# Designing a minibinder against ribonuclease VapC

The target is ribonuclease VapC from the PVC group.

Target sequence: MKLLDTSVLIHLQREWTRDEDGPVHAYLRDHGSEEFSISVITSLEFLEGYAQVAEGERFLEPFPQIEVTRGVARSASRIRRSLRQRGEMIGDFDILIAATALVAGVPLVTDNTQHFERVEGLVMERYR

Starting minibinder: MEIFEILSEEELKELLEFKEHFEEQVEEYEEETGGPLSERQLRFFYLMFRLYFNSFIRRRRRRQ

Predicted starting complex, target first:
Amino acid sequence: MKLLDTSVLIHLQREWTRDEDGPVHAYLRDHGSEEFSISVITSLEFLEGYAQVAEGERFLEPFPQIEVTRGVARSASRIRRSLRQRGEMIGDFDILIAATALVAGVPLVTDNTQHFERVEGLVMERYR
Amino acid sequence: MEIFEILSEEELKELLEFKEHFEEQVEEYEEETGGPLSERQLRFFYLMFRLYFNSFIRRRRRRQ
């Protein structure tokens, strides 16, 4: 199982809207035997862009959503403290997504490696 | 190949209901766009269906 970050879903939606065989579509096709999940935080960010939430939710149906548990919150707290002490802060939603991947023990699929590489122990995969 | 040997009658029913759901989504998109979906758009729906199916199978295996 792998976790998709919010930007990956946004790019996938753009590829669909533009009728393009883009890198996200190709990555998911080439890994078609794998399970891909998202954080509920990614669902929050993705659905924010829809006037009709039901339309956005149909797009998310293939992806199991992982909740922000107490374990995820504790992991996020430690990440946030570490980043603050190093002067390397990233957004709070990115911290929660990274914490979700760490607690689940799964790679995060992202093109934002500059931000997520600051999180210790996070395994990342690029789709391009 | 292995799917029909593994799925229970109830699980097969759930999969067929989900397949109908995706077919309805294709119809809705065709109505909204005013014409048939492109081959790429249809392959996108097949990809989405396949990803959902993988999640369904893996959830069942975890319960066992």
């Amino acid at each position: 199982m792998k976790l998709l970050d919010t930007s990956v879903l946004i790019h996938l939606q753009r590829e669909w809207t533009r009728d393009e065989d883009g890198p996200v579509h190709a990555y998911l096709r080439d890994h078609g035997s794998e399970e891909f999940s998202i954080s509920v935080i990614t669902s929050l960010e993705f659905l924010e862009g829809y006037a009709q939430v039901a339309e956005g939710e149909r797009f998310l149906e293939p992806f199991p959503q992982i909740e922000v548990t107490r374990g995820v919150a504790r992991s996020a707290s430690r990440i946030r403290r570490s980043l603050r002490q190093r002067g390397e802060m990233i957004g709070d939603f990115d911290i929660l997504i990274a914490a979700t991947a760490l607690v689940a023990g799964v790679p995060l699929v992202t093109d934002n490696t500059q931000h997520f590489e600051r999180v210790e122990g996070l395994v990342m995969e690029r789709y391009r | 190949m292995e799917i029909f040997e593994i799925l229970s009658e109830e699980e097969l029913k759930e999969l067929l209901e989900f397949k109908e759901h995706f077919e309805e989504q294709v119809e809705e998109y065709e109505e909204e766009t005013g014409g048939p979906l492109s081959e790429r758009q249809l392959r996108f729906f097949y990809l989405m269906f396949r990803l959902y199916f993988n999640s369904f199978i893996r959830r069942r295996r975890r319960r066992q």

Every structure here is computed, and every change in binding is a model's prediction about the interface rather than a measurement.

## Along the binder's helices

What happens when the binder takes three replacements at once, Tyr29 to Thr, Arg40 to Asn and Tyr52 to Phe? The set is predicted to be beneficial. The starting design has no dependable placement on the target, but this variant settles into one. Thr29, in the first helix, rests against the target's Trp16. In the second helix, Asn40 lies against the target's Asp19 and hydrogen bonds to its backbone, while Phe52 meets the target's Pro62. No single replacement can take the credit, and all three go forward in the template, the best design so far.

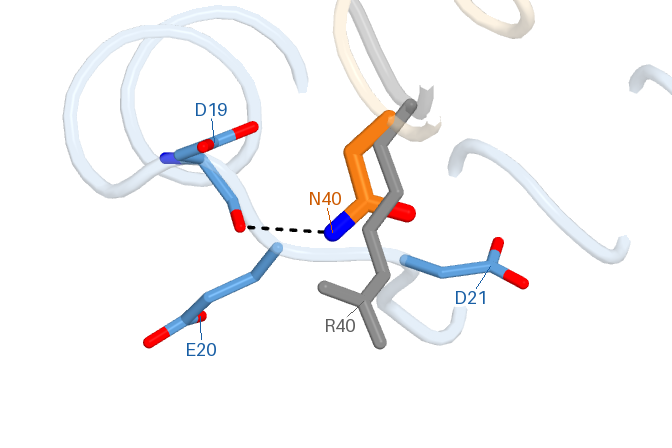
Arg40 to Asn near the target's Asp19, Glu20 and Asp21, with the old side chain gray, the new one orange and target residues blue. Only one of the repeated predictions is pictured each time, with dashes for its possible hydrogen bonds; some don't hold up in repeat predictions, and the text doesn't count them.

How does the second helix respond to Phe44 to Leu, Phe52 to His and Arg58 to Leu? This variant is predicted to bind more weakly, and its position on the target becomes uncertain. In the template, Phe44 nestles against the target's Leu12, Trp16 and Phe59, and Phe52 covers Pro62. The binder's Arg58 touches the target's Glu35 and hydrogen bonds to the backbone of Ser33. Smaller or more polar groups may cover the hydrophobic surface less well, and leucine's side chain cannot hydrogen bond. The template stays as it is.

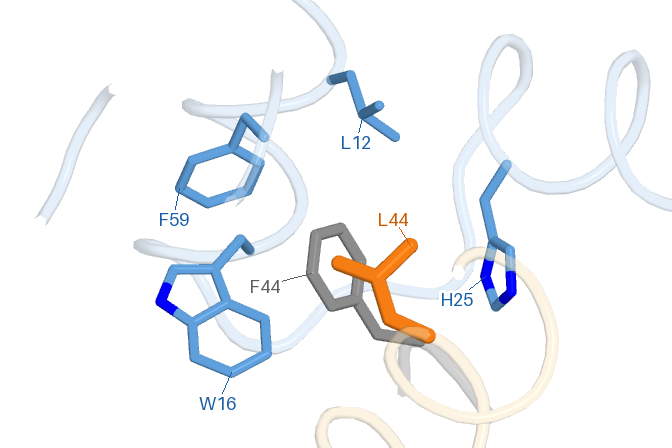
Phe44 to Leu beside the target's Leu12, Trp16, His25 and Phe59.

What about Phe44 to Asn, Phe45 to Tyr and Phe52 to Val in the binder? The predicted effect is strongly negative, and the model can no longer place the binder reliably. Phe44 and Phe45 both lean on the target's Trp16 in the template, with Phe52 farther along at Pro62. Trading two of these rings for small side chains plausibly strips away hydrophobic contact, though their share cannot be separated from that of Tyr45's added hydroxyl.

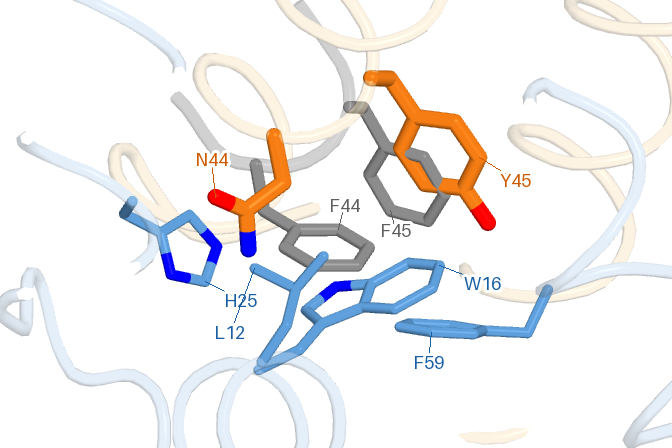
Phe44 to Asn and Phe45 to Tyr, with the target's Leu12, Trp16, His25 and Phe59.

What does Asn54 to Ser do on its own? It is predicted to be highly deleterious, leaving no well-defined binding mode. The binder's Asn54 hydrogen bonds to the backbone of Glu34 in a target loop. Serine can hydrogen bond too, but it is shorter and may lack the reach that the amide provides.

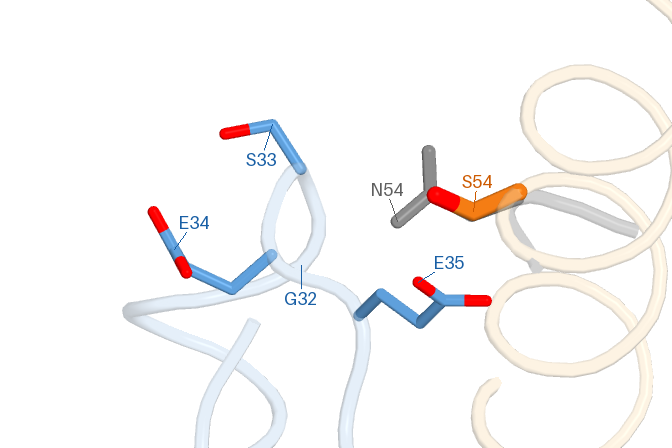
Asn54 to Ser next to the target's Gly32, Ser33, Glu34 and Glu35.

How does the binder fare with His21 to Tyr, Leu47 to Phe and Arg50 to Gln? It is predicted to bind far more weakly, with no settled orientation. In the template, first-helix His21 hydrogen bonds to the target's Glu61. On the second helix, Leu47 fits against the target's His25 and Leu28, and Arg50 lies along the target's Arg29 and hydrogen bonds to its backbone. Larger rings at 21 and 47 or a shorter side chain at 50 could each be responsible.

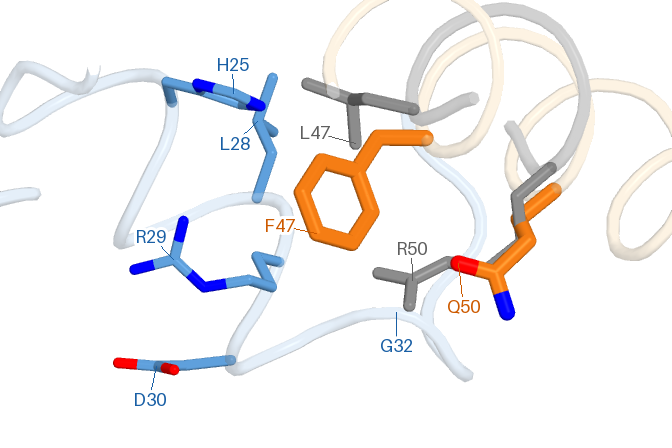
Leu47 to Phe and Arg50 to Gln facing the target's His25, Leu28, Arg29 and Gly32.

And Arg50 to Tyr alone? The predicted effect is negative, and the docking again becomes unreliable. The binder's long, flexible arginine both touches the target's Arg29 and donates a hydrogen bond to its backbone. A stiff, uncharged ring is probably a poor substitute for that combination.

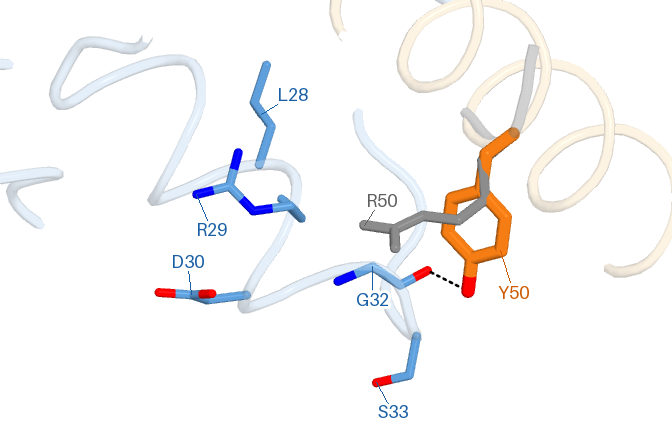
Arg50 to Tyr near the target's Leu28, Arg29, Asp30, Gly32 and Ser33.

What follows from Met48 to Ala, Arg58 to Ile and Arg59 to Gly in the binder? Together they are predicted to be deleterious, and no clear arrangement of the complex emerges. In the template, Met48 sits against the target's Phe59 and Pro62, the binder's Arg58 engages Ser33 and Glu35, and Arg59 only grazes Glu35 and Pro64. Alanine offers less surface, isoleucine has no polar tip, and glycine tends to loosen helices, so several explanations are open. The template still carries only the first three replacements.

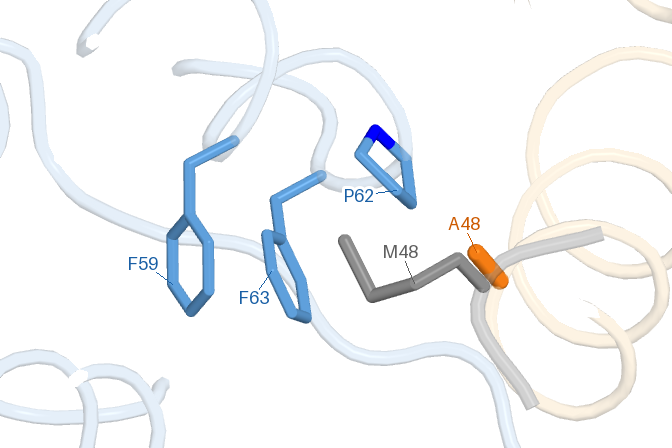
Met48 to Ala beside the target's Phe59, Pro62 and Phe63.

## The connecting loop and the start of the second helix

What is the effect of Ser38 to Glu, in the loop between the binder's helices? Binding is predicted to be much weaker, and the model loses its confidence in where the binder sits. Ser38 hydrogen bonds to the target's Asp19. Glutamate swaps that small hydroxyl for a negative charge beside an acidic run of Asp19, Glu20 and Asp21, so repulsion is a likely cause.

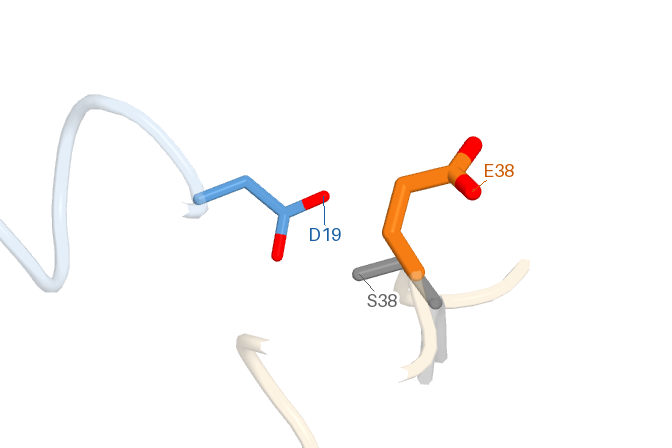
Ser38 to Glu next to the target's Asp19.

Does Arg43 to Lys make a difference? It is predicted to be beneficial, and Lys43 joins the template. Both residues form a salt bridge with the target's Asp21, and both hydrogen bond to the target's His25 through the binder's backbone. The positive charge that suits this acidic loop is preserved, but the contacts do not explain why lysine comes out ahead.

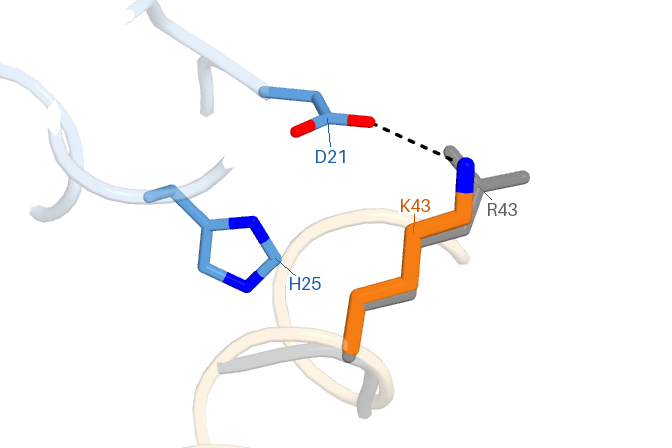
Arg43 to Lys with the target's Asp21 and His25.

How about Phe45 to Leu? This variant is predicted to bind more weakly and is set aside. Leucine still touches the target's Trp16, but contacts shift elsewhere. The binder's Phe18 and His21 stop packing against the target's Glu61, and Gln25 leaves the target's Arg58. Meanwhile, the binder's Leu47, Leu51 and Phe52 pick up the target's Arg29, Leu28 and Glu61, respectively. The phenyl ring may help seat the binder so that its first helix stays engaged.

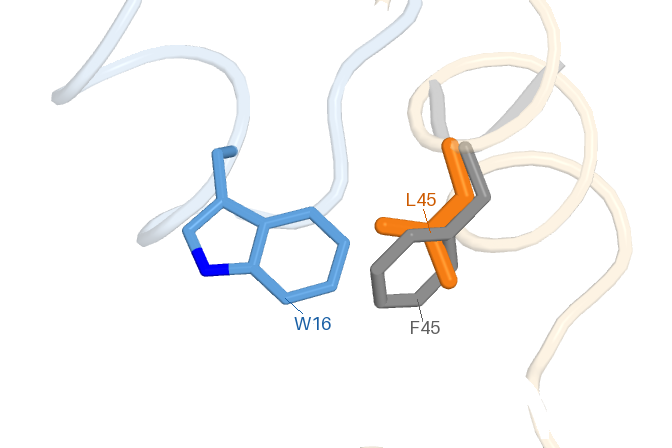
Phe45 to Leu against the target's Trp16.

Back in the binder's loop, what does Ser38 to Thr do? The predicted effect is positive, and Thr38 is carried forward. Threonine keeps the hydrogen bond to the target's Asp19 and also packs against that residue, presumably through its extra methyl group. Taken with the glutamate result, this suggests that the position favors a small, neutral hydrogen bond donor.

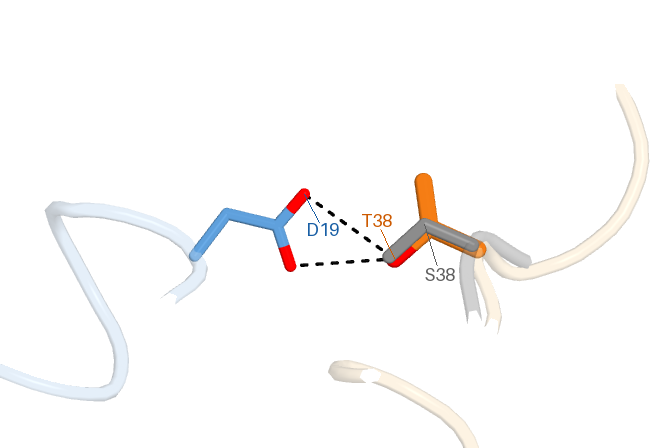
Ser38 to Thr beside the target's Asp19.

## The middle of the two helices

What comes of combining Arg50 to Ser, Phe52 to Tyr and Asn54 to His? The combination is predicted to be strongly deleterious. Ser50 has no lasting contact with the target, whereas arginine hydrogen bonds to the backbone of Arg29. His54 gives up the bond to the target's Glu34 backbone and merely brushes Gly32, while Tyr52 still rests on Pro62. The binder's His21 and Ser55 also lose their packing against the target's Glu61 and Glu35, respectively. The two missing backbone bonds are plausible causes, in line with the single replacements at 50 and 54, though this variant isolates neither.

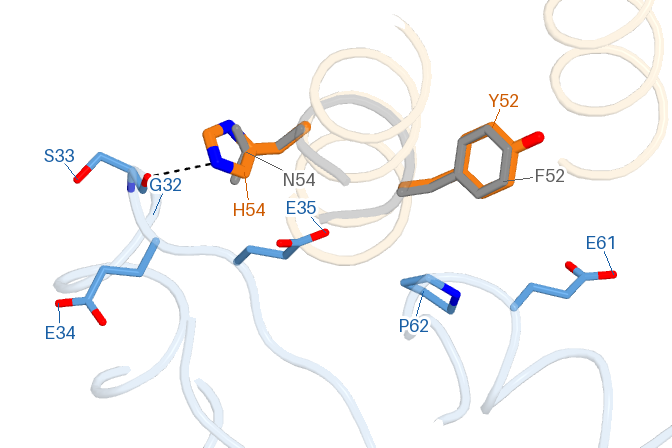
Asn54 to His and Phe52 to Tyr, with the target's Gly32, Ser33, Glu34, Glu35, Glu61 and Pro62.

On the first helix, does Gln25 to Met matter? It is predicted to be neutral, so the template keeps Gln25. Both side chains lie against the target's Arg58. They are similar in length, which suggests that this contact depends more on shape than on the amide.

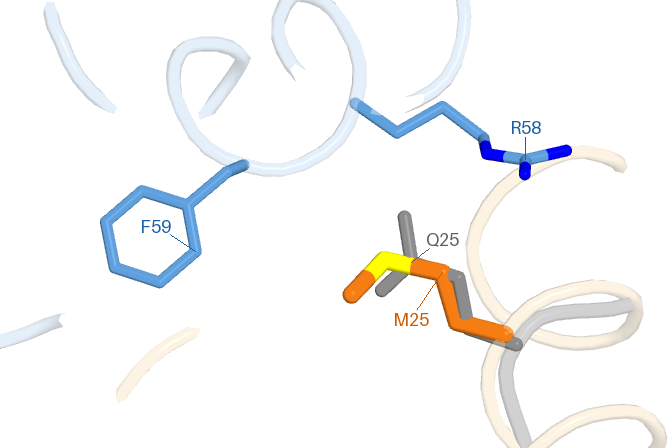
Gln25 to Met near the target's Arg58 and Phe59.

What happens with Leu47 to His? The variant is predicted to bind far more weakly, and it has no trustworthy placement. The binder's leucine fits against His25 and Leu28 on a target helix. A flat, polar ring probably matches that surface poorly, which is also compatible with the loss in the variant that includes Phe47.

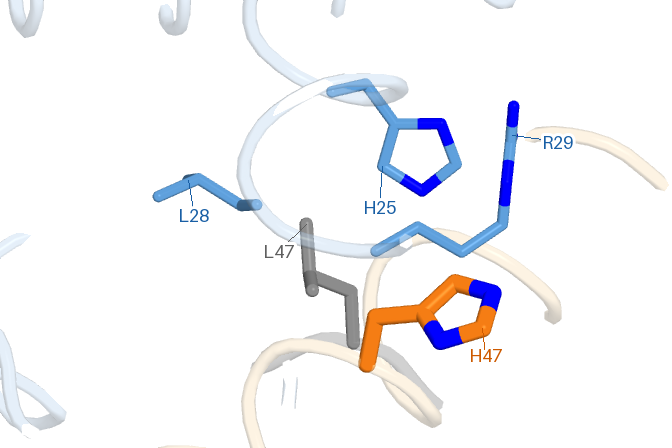
Leu47 to His facing the target's His25, Leu28 and Arg29.

One position along, what does Met48 to Arg change? Predicted binding is about the same, and the template keeps Met48. Arginine preserves the contact with the target's Pro62 and adds hydrogen bonds to the backbone of the target's Arg58 and Phe59. However, the binder's Gln25 loses touch with the target's Arg58. The gains and the loss may roughly cancel, a reminder that extra hydrogen bonds do not guarantee a better prediction.

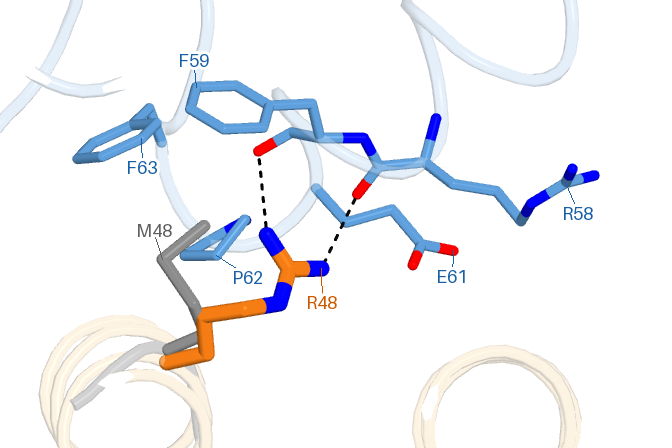
Met48 to Arg with the target's Arg58, Phe59, Glu61, Pro62 and Phe63.

## Around the target's acidic loop and Glu61

What is the result of Asn40 to Ala in the binder? The predicted effect is strongly negative. Alanine still touches the target's Asp19, but the hydrogen bond to its backbone is gone. Since simple contact survives, the amide's bond is probably what makes asparagine valuable here.

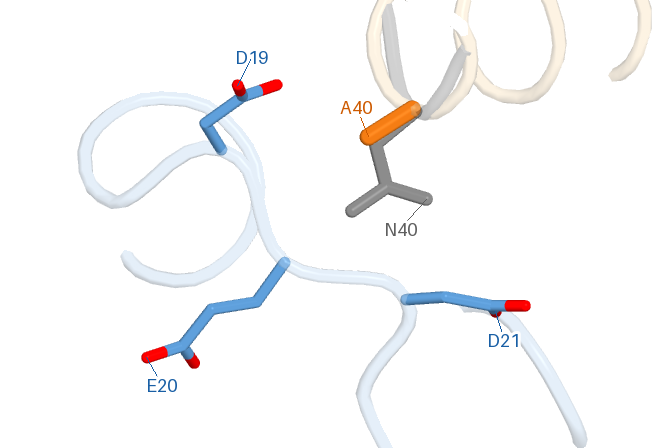
Asn40 to Ala near the target's Asp19, Glu20 and Asp21.

What about Tyr46 to Glu, on the second helix? It is predicted to be beneficial, and Glu46 enters the template. Neither side chain makes a persistent contact with the target, although the neighboring Leu47 now reaches the target's Arg29. The effect may be indirect: glutamate suits an exposed helix and could pair with the binder's own Lys43 or Arg50, but the contacts do not establish this.

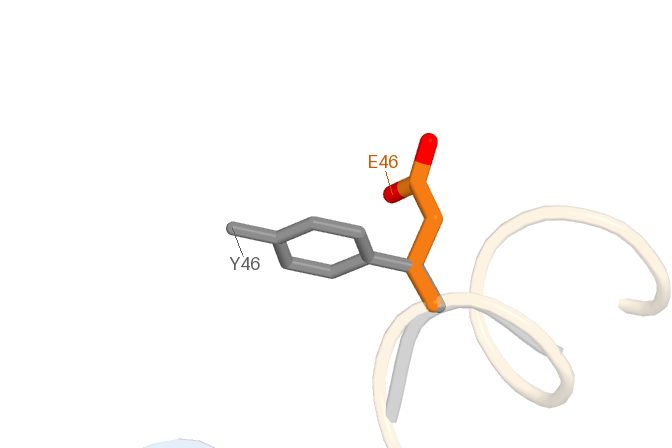
Tyr46 to Glu, with no target residue close enough to be drawn.

How do Glu17 to Gln, Gln25 to Met and Met48 to Arg behave together? This variant is predicted to bind more tightly, and it becomes the template. Gln17 lightly touches the target's Glu61, where glutamate has no stable contact, and Met25 lies against the target's Arg58. Arg48 keeps the contact with Pro62, hydrogen bonds to the backbone of the target's Arg58 and Phe59, and now forms a salt bridge with Glu61. The binder's Phe44 trades the target's Leu12 for His25, while Lys43 loses its backbone bond to His25.

Met25 and Arg48 are each predicted to be neutral alone in the earlier template, and Gln17 is not tested separately, so the gain belongs to the set. Removing a negative charge and adding a positive one near the target's Glu61 may work well in combination.

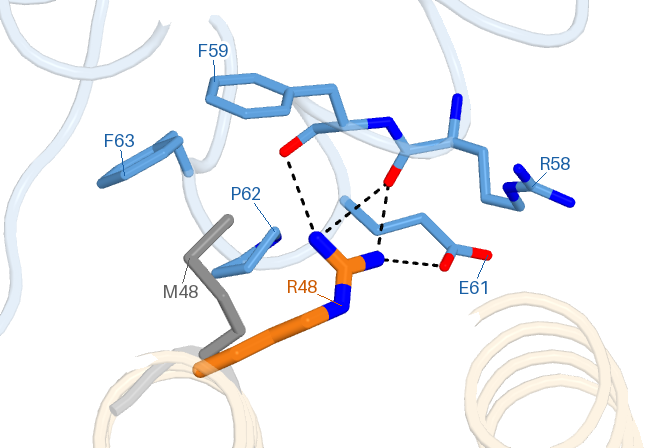
Met48 to Arg beside the target's Arg58, Phe59, Glu61, Pro62 and Phe63.

And what does Asn40 to His do? It is predicted to be deleterious, so Asn40 stays. Histidine touches the target's Asp19 and Asp21, but it lacks the hydrogen bond to the Asp19 backbone, and the binder's Lys43 loses its salt bridge with Asp21. As with alanine, contact alone does not seem to make up for the amide's bond.

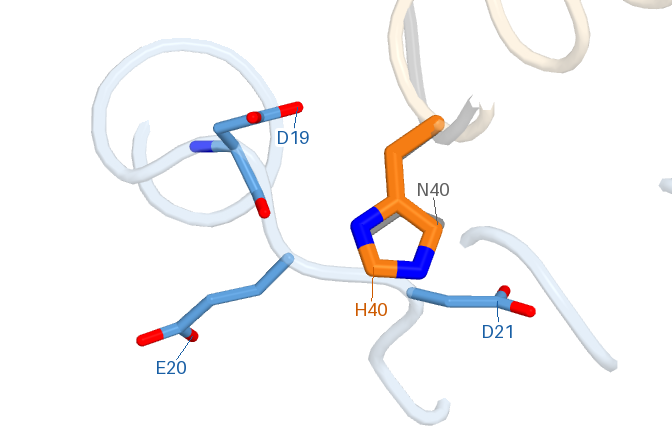
Asn40 to His near the target's Asp19, Glu20 and Asp21.

## What VapC asks of a binder

The best design overall carries Gln17, Met25, Thr29, Thr38, Asn40, Lys43, Glu46, Arg48 and Phe52. It is predicted to bind far more tightly than the starting design, with a confidently modelled interface.

Final minibinder: MEIFEILSEEELKELLQFKEHFEEMVEETEEETGGPLTENQLKFFELRFRLFFNSFIRRRRRRQ

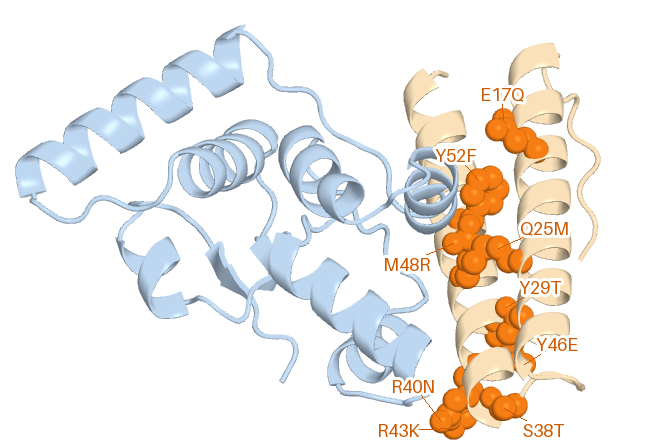
The whole final complex, with the target pale blue, the binder pale orange and the side chains that differ from the start as orange spheres.

The predictions favor a second helix with a hydrophobic face. Binder Phe44 and Phe45 meet the target's Trp16, Leu47 fits against His25, Leu28 and Arg29, Leu51 contacts Phe36 and Phe63, and Phe52 covers Pro62. Single replacements support phenylalanine at 45 and leucine at 47. The evidence for 44 and 52 comes from combined replacements, and 51 is untested.

At the target's acidic loop, the predictions favor threonine at binder position 38 and asparagine at 40 to hydrogen bond with Asp19, and lysine at 43 to pair with Asp21. Along the target's loop from Gly32 to Glu35, they favor keeping Arg50 and Asn54, although in the final model Arg50 simply rests on Gly32 and Asn54 bonds to that residue's backbone. The binder's Ser55, Arg58 and Arg62 engage Glu35 nearby.

Around the target's Glu61, the modelled partners are the binder's His21 and Arg48, the latter favored in company with Gln17 and Met25. The binder's Glu24 and Glu28 form salt bridges with the target's Arg58, and away from the interface, position 46 does better with glutamate than with tyrosine.

The predictions argue against a negative charge at 38, a smaller aliphatic side chain at 45, a polar ring at 47, and replacements that give up the amides at 40 and 54 or the arginine at 50.